# Single-residue changes in a minibinder against a CheY-subfamily response regulator

The target is a two-component response regulator of the CheY subfamily from Bacteria division CPR2.

Target sequence: MKKVLIVEDNELLRTALGKGLLGLGFDVEAATNGQEGLEAAKKAGGDLSIILCDVMMPVMDGFQMLREIKQDPVLRRIPFVFLTAIGDLDRMEKGRELGVADFLIKDNVDLDKLTEVINKYA

Starting binder, 89 residues: SEKGLSPEERKKRRAERAKKDMAELRDLVKKEKEKREAAEKKNGKKKKLPKAMVKLLKQTFESLKADVPPEDTDPELVEDFYENLEALQ

Modelled complex:
């Protein structure tokens, strides 16, 4: 069973993603910011199949979380995918340099697209 | 007994969880509608949910509904969810 960590500060999107993926048979954990996400990732360790993480979040943003993940010899192996707004497309090069696996544009994210991405990378 | 739960008991628990999740999703959609109505009043701008988010919410809600026996499905909850969601699109 694939375990997905969702890191998203918008409550409606976070809840819809989480409950939707659970209904499809994924194991799901959710976090509201990068610091909570990093703590959840460290607790799960190598059991995580994929991280879906917003770019812009309070407390710790997605780039900060990605850097922390990549510094950990266990966690750096986990595919890390950004959820990005159209206005943040100029940040894609930075994400690739830090080792992000892919980007999804938040305005285009539904369950079909998420399942495709999870199956591709996890 | 040696397993603790029968298949019927597991199905009932799944249905009860799905009902709670449907109600939570309905409440979040209503909360989002109220937020956007308040923002429209204050700023004069109407903002709609992206089409993909509307689709995600429908897909998620219908997946949960499928876990609930039809006789146990609250028709007012279902109506409430879709009415509030339409107001956001």
């Amino acid at each position: 069973m694939k375990k997905v960590l969702i890191v998203e500060d918008n409550e409606l999107l976070r809840t819809a993603l989480g409950k939707g993926l659970l209904g499809l048979g994924f194991d799901v954990e959710a976090a509201t910011n990068g610091q909570e996400g990093l703590e959840a990732a460290k607790k799960a360790g190598g059991d995580l199949s994929i991280i879906l993480c917003d770019v812009m979040m309070p407390v710790m943003d997605g780039f900060q979380m990605l850097r922390e993940i990549k510094q950990d010899p266990v966690l750096r192996r986990i595919p890390f995918v950004f959820l990005t707004a159209i206005g943040d497309l100029d940040r894609m090069e930075k994400g690739r340099e830090l080792g992000v696996a892919d980007f999804l544009i938040k305005d285009n994210v539904d369950l079909d697209k998420l399942t495709e991405v999870i199956n591709k990378y996890a | 007994s040696e397993k603790g739960l029968s298949p019927e008991e597991r199905k009932k628990r799944r249905a009860e969880r799905a009902k709670k999740d449907m109600a939570e999703l309905r409440d979040l959609v209503k909360k989002e509608k109220e937020k956007r109505e308040a923002a429209e009043k204050k700023n004069g701008k109407k903002k709609k949910l992206p089409k993909a988010m509307v689709k995600l919410l429908k897909q998620t809600f219908e997946s949960l509904k499928a876990d609930v026996p039809p006789e146990d499905t609250d028709p007012e909850l279902v109506e409430d969810f879709y009415e509030n969601l339409e107001a956001l699109q």

On the target, the site combines a helical stretch from Glu11 to Gly23, a loop from Lys106 to Asp110, and the helical residues Leu111 and Asp112. Leu12, Leu13, Ala16, Leu17 and Leu111 provide nonpolar surface, while Glu11, Asp107, Asp110 and Asp112 carry negative charge.

Helix 1 of the starting binder lies along target Glu11, Leu12, Thr15 and Lys19. Helix 2 meets the nonpolar surface and the segment from Asn108 to Asp112. All structures and binding outcomes here are computer predictions, not measurements. Each variant is built on and compared with the current lead, initially the starting binder.

## Leu64→Ile

Introducing Leu64→Ile into the binder keeps its predicted affinity about the same. Leu64, in helix 2, has no stable contact with the target, whereas isoleucine rests against target Lys19. The added contact brings no evident benefit, and the starting binder remains the current lead.

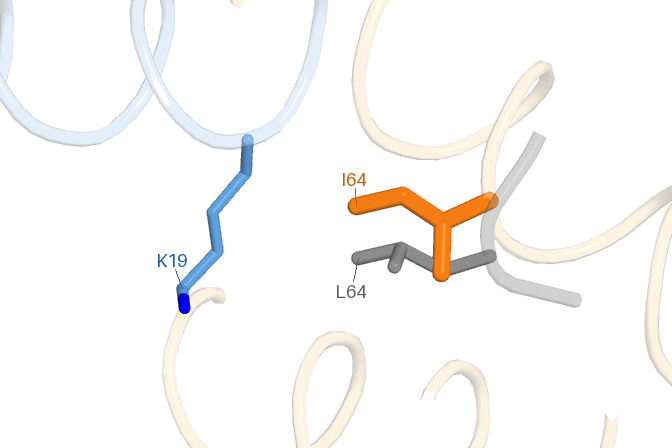
Leu64→Ile beside target Lys19, with the old side chain in gray, the new one in orange and the target residue in blue. Dashes in these pictures mark polar contacts in a single prediction; the text goes by what most predictions agree on, which may be fewer bonds.

## Val29→Tyr

In this model, Val29→Tyr appears to leave the binder worse at binding the target. Val29, in helix 1, only grazes target Leu12. The larger tyrosine packs against it, and binder Leu25 gains contact with target Ala16. These gains do not explain the decline, and the change is dropped.

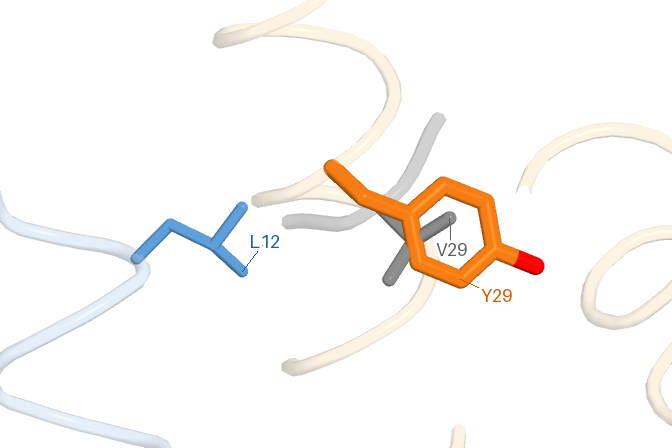
Val29→Tyr beside target Leu12.

## Leu49→Met

On this prediction, Leu49→Met would make binding stronger. Leu49, in the loop before helix 2, sits against target Leu12, while the more flexible methionine only brushes it. The lighter contact offers no clear explanation for the gain. This variant becomes the current lead.

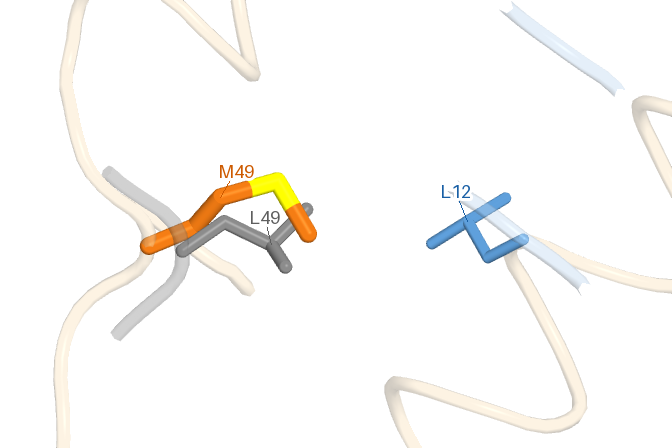
Leu49→Met beside target Leu12.

## Val54→Ile

When Val54→Ile is applied, binding is expected to remain much the same. Neither side chain at this helix 2 position engages the target steadily. Binder Glu24 loses its salt bridge to target Lys19 at no apparent cost. The current lead keeps valine.

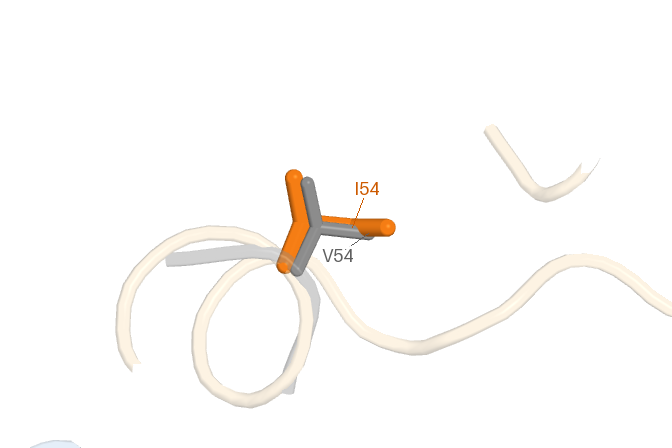
Val54→Ile, with no target residue near enough to be drawn.

## Leu56→Arg

The Leu56→Arg variant is predicted to be a severely impaired binder. Leu56, in helix 2, nestles against target Ala16, Leu17, Asp110 and Leu111. Arginine retains the Asp110 and Leu111 contacts and hydrogen-bonds to the backbone of target Val109, but leaves Ala16 and Leu17. Binder Lys55 also loses its salt bridge to target Asp112.

A charged group probably suits this largely nonpolar spot poorly, and new packing by binder Val29 and Met53 does not compensate. Leucine stays.

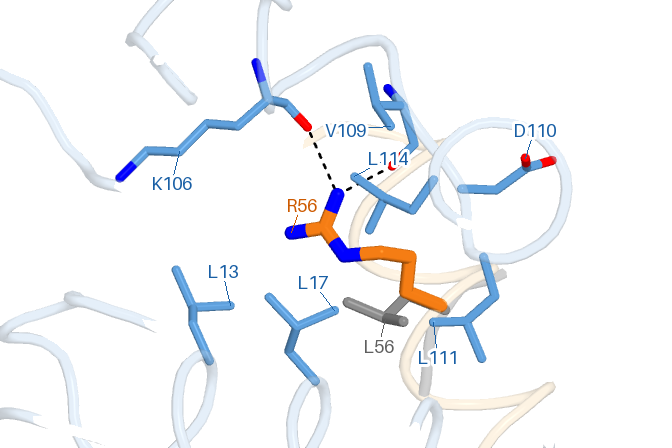
Leu56→Arg among target residues including Leu17, Val109, Asp110 and Leu111.

## Gln59→Leu

Introducing Gln59→Leu sharply lowers the binder's predicted affinity. Gln59, in helix 2, lies against target Leu111 and hydrogen-bonds to its backbone and to target Asp112. The leucine side chain cannot form these bonds and holds no stable target contact. Binder Lys55 also loses its packing with target Asp110 and its bridge to Asp112, and binder Thr60 its packing with target Ala16. The amide may therefore help seat this part of the helix, and it is retained.

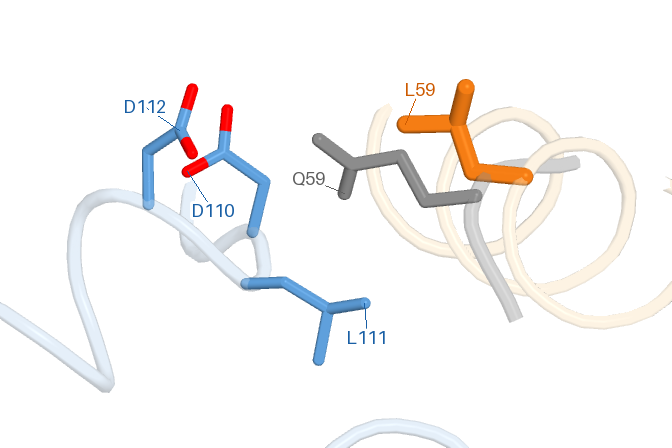
Gln59→Leu with target Asp110, Leu111 and Asp112.

## Gln59→Val

In this model, Gln59→Val appears to leave the binder less able to bind. The short, nonpolar valine only skims target Leu111, and the missing glutamine hydrogen bonds are a likely cause of the decline. Binder Lys55 again loses contacts, and binder Thr60 no longer bonds to the backbone of target Ala16, although binder Leu57 now packs there. The change is not kept.

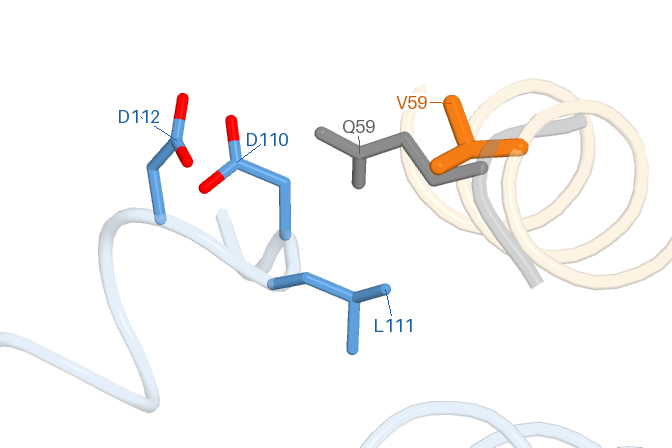
Gln59→Val with target Asp110, Leu111 and Asp112.

## Ser63→Gln

On this prediction, Ser63→Gln would make little difference to binding. Ser63, in helix 2, scarcely reaches target Gly23. The longer glutamine hydrogen-bonds to the backbone of target Gly20 and meets target Leu24. The cost of ordering a flexible side chain may offset these contacts, and the current lead stands.

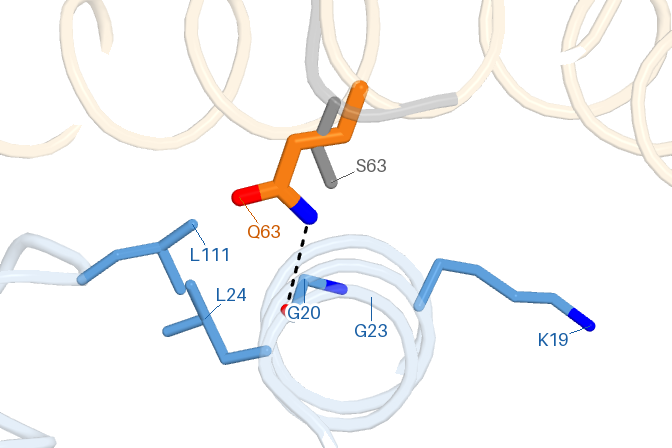
Ser63→Gln near target Gly20, Gly23 and Leu24.

## Lys55→Arg

When Lys55→Arg is applied, modelled binding stays about level. Lys55, in helix 2, lies against target Asp110 and forms salt bridges with both Asp110 and Asp112. Arginine keeps only the bridge to Asp110, which suggests that a positive charge near that residue may be enough. Lysine is retained.

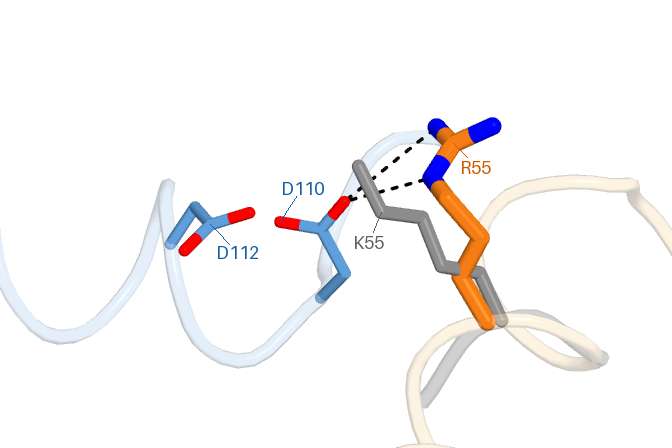
Lys55→Arg with target Asp110 and Asp112.

## Lys31→Arg

For the Lys31→Arg variant, the computed verdict is an impaired binder. Both side chains form a salt bridge from helix 1 to target Glu11, so the contacts leave the difference unexplained. Conserving charge does not guarantee a neutral result, and the current lead keeps lysine.

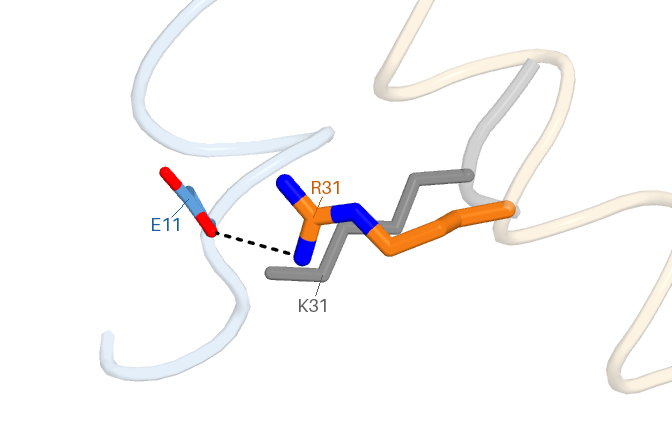
Lys31→Arg beside target Glu11.

## Ala52→Asp

Introducing Ala52→Asp lowers predicted affinity for the target. Ala52, early in helix 2, rests on target Asn108. Aspartate preserves that contact but brings a negative charge close to target Asp110. Repulsion from this acidic loop is the likely penalty, and the change is dropped.

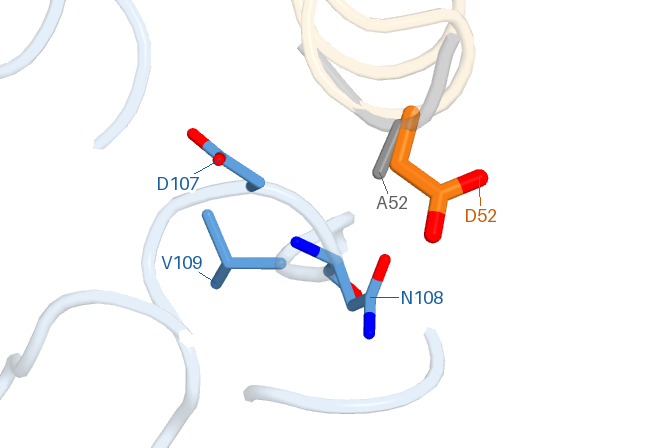
Ala52→Asp with target Asp107, Asn108 and Val109.

## Arg14→Lys

In this model, Arg14→Lys appears to leave the binder no better or worse at binding. Neither residue makes a lasting target contact from this helix 1 position. The salt bridge between binder Glu24 and target Lys19 again disappears without evident harm. The current lead is unchanged.

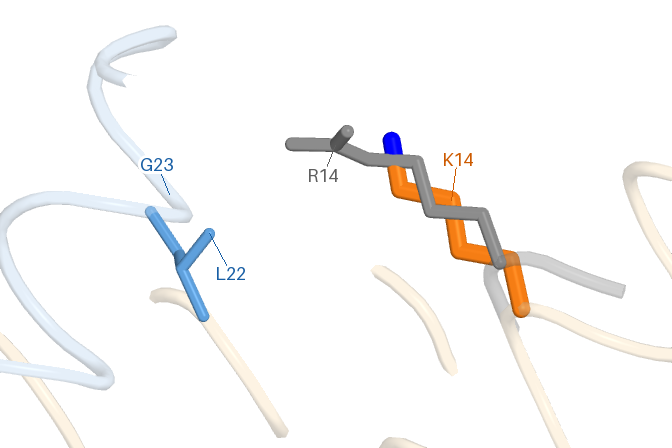
Arg14→Lys with target Leu22 and Gly23.

## Gln59→Lys

On this prediction, Gln59→Lys would make binding weaker. Lysine still lies against target Leu111 and forms a salt bridge with target Asp112, but lacks the hydrogen bond to the Leu111 backbone. Binder Lys55 meanwhile gives up its own bridge to Asp112 and its packing with target Asp110. A complementary charge seems unable to replace the amide's bonding geometry, so glutamine stays.

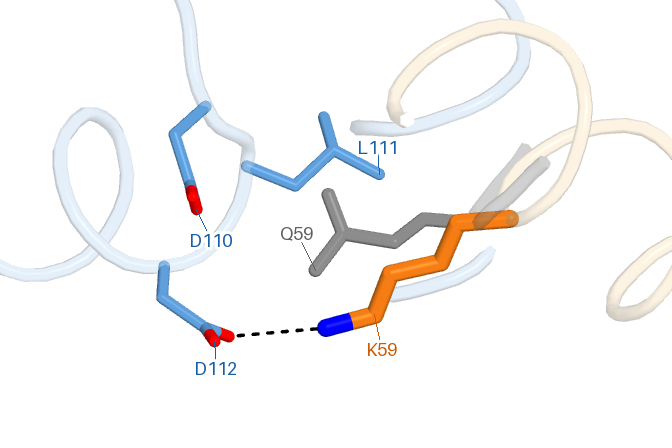
Gln59→Lys with target Asp110, Leu111 and Asp112.

## Gln59→Ile

When Gln59→Ile is applied, binding is expected to weaken greatly. Isoleucine keeps none of glutamine's contacts with target Leu111 and Asp112, and binder Lys55 loses its hold on both target Asp110 and Asp112. New packing appears elsewhere, from binder Leu25 to target Lys19 and from binder Val29 and Met49 to target Leu12. It apparently cannot make up for the lost polar network, and the change is discarded.

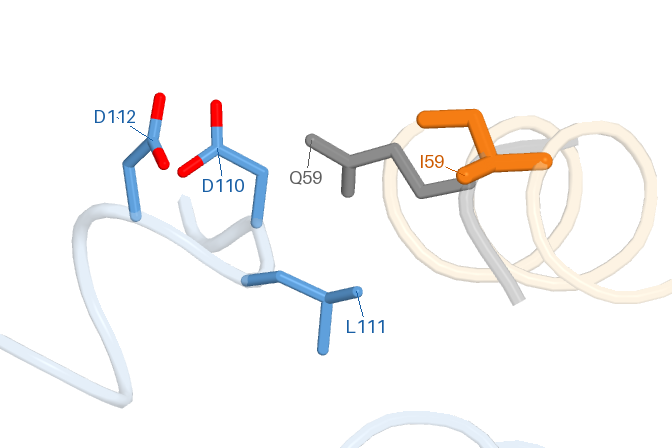
Gln59→Ile with target Asp110, Leu111 and Asp112.

## Gln59→Asn

The Gln59→Asn variant is predicted to be a poorer binder. Asparagine carries the same amide on a chain shorter by one methylene group, yet it forms neither hydrogen bond and only grazes target Leu111. Binder Lys55 and Thr60 lose their packing with target Asp110 and Ala16, respectively. Reach appears to matter along with the functional group, and glutamine is kept.

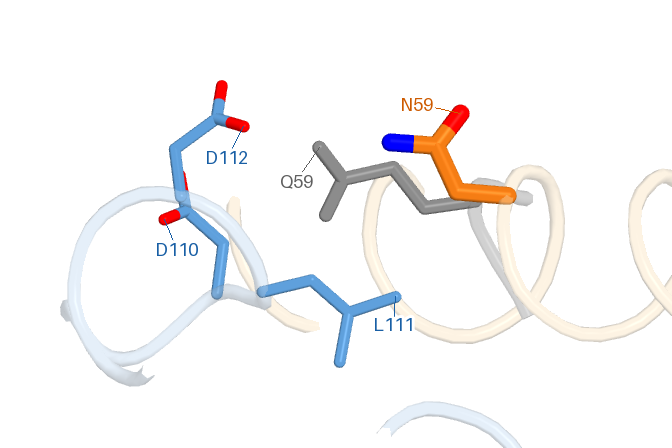
Gln59→Asn with target Asp110, Leu111 and Asp112.

## Glu32→Lys

Introducing Glu32→Lys lowers the binder's computed affinity. Glu32, in helix 1, leans on target Leu12, which lysine hardly reaches. Binder Pro50 loses contact with target Asp107, and binder Lys55 and Gln59 lose their bonds to target Asp112, while binder Arg14 gains a hydrogen bond to the backbone of target Gly23. Such scattered effects suggest that the charge reversal shifts how the binder sits. Glutamate is retained.

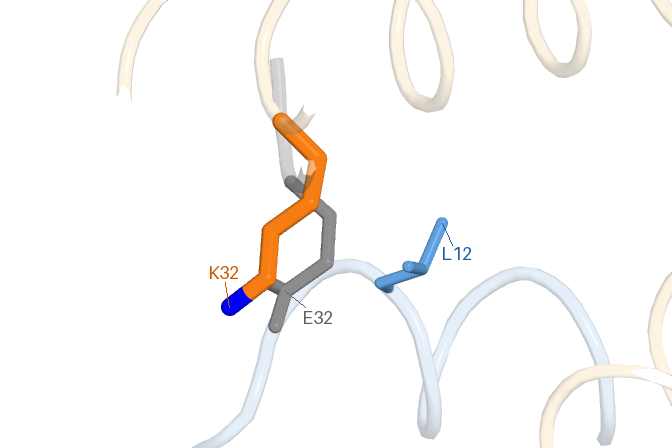
Glu32→Lys beside target Leu12.

## Gln59→Tyr

In this model, Gln59→Tyr appears to leave the binder worse at binding the target. The aromatic side chain packs against target Leu24 and Leu111 but reproduces neither glutamine hydrogen bond. Binder Pro50 parts from target Asp107, and binder Lys55 loses its packing with target Asp110 and its bridge to Asp112. Extra nonpolar contact seems a poor exchange for these interactions, and the current lead stands.

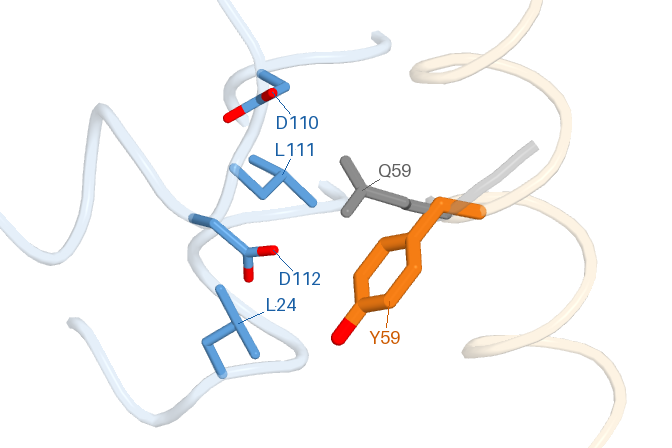
Gln59→Tyr with target Leu24, Asp110, Leu111 and Asp112.

## Ala52→Ser

On this prediction, Ala52→Ser would leave binding essentially unchanged. Serine keeps alanine's contact with target Asn108, adds packing with Val109, and hydrogen-bonds to the target backbone at Asp107 and Val109. A small, uncharged residue appears acceptable here, though the new bonds may only repay the cost of removing water from the hydroxyl. Alanine stays.

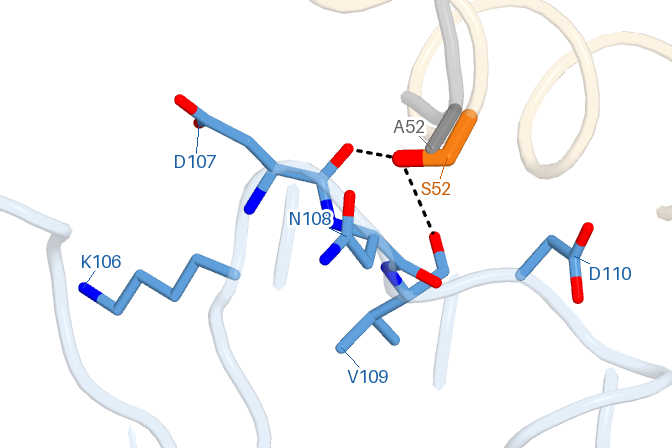
Ala52→Ser beside the target residues from Lys106 to Asp110.

## Met53→Arg

When Met53→Arg is applied, binding is expected to strengthen. In the current lead, Met53 of helix 2 lies against target Leu12 and Leu13. Arginine gives up Leu12, keeps Leu13 and adds a salt bridge to target Asp107, while binder Glu24 loses its bridge to target Lys19. The gain plausibly comes from a long side chain whose stem covers nonpolar surface while its charged tip reaches the acidic loop. This variant becomes the current lead.

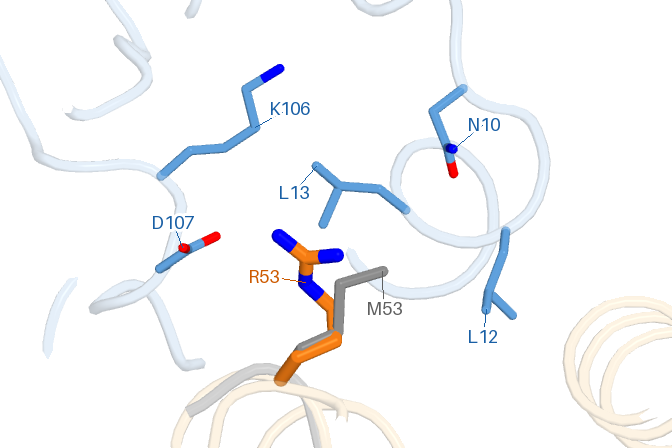
Met53→Arg among target residues including Leu12, Leu13 and Asp107.

## Final design: Leu49→Met/Met53→Arg

The best design overall carries Leu49→Met/Met53→Arg. It is predicted to bind far better than the starting binder, and its interface is modelled with confidence.

Final sequence: SEKGLSPEERKKRRAERAKKDMAELRDLVKKEKEKREAAEKKNGKKKKMPKARVKLLKQTFESLKADVPPEDTDPELVEDFYENLEALQ

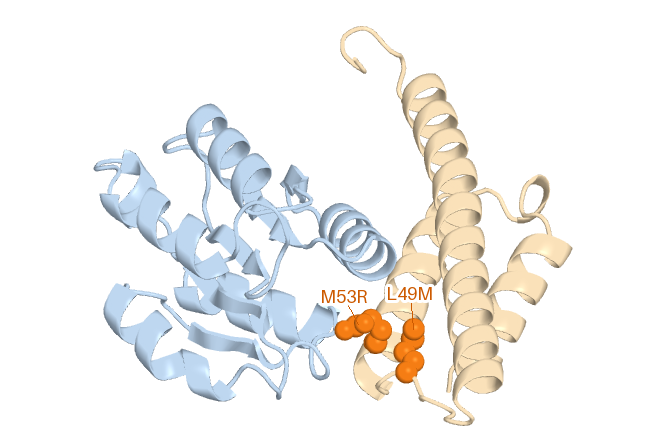
The whole final complex, with the target in pale blue, the binder in pale orange and the changed side chains, Met49 and Arg53, as orange spheres.

## What the predictions favor against this target

The predictions favor a binder whose helix 2 covers the target's nonpolar surface while making specific polar contacts with the segment from Asp107 to Asp112. Binder position 56 suits a hydrophobic residue such as leucine, set against target Ala16, Leu17 and Leu111. Position 59 favors glutamine over every replacement tested, probably because it alone hydrogen-bonds to the target Leu111 backbone while also engaging Asp112.

Facing the target's acidic residues, the predictions favor arginine at binder position 53 and accept either lysine or arginine at 55. Position 52 suits a small, neutral side chain, alanine or serine. Methionine is preferred to leucine at 49, for reasons the contacts do not reveal.

On helix 1, binder Lys31 pairs with target Glu11 and binder Glu32 rests on target Leu12, and each outperforms its tested replacement. Binder Asp21, Leu25, Leu28, Pro50, Leu57 and Thr60 also line the final interface, but their preferences are untested.

The changes to avoid most are arginine at binder position 56 and leucine or isoleucine at 59. Aspartate at 52, tyrosine at 29, arginine at 31 and lysine at 32 also lower predicted affinity. Added contacts alone are a poor guide, since those gained at binder positions 29, 52, 63 and 64 bring no predicted improvement.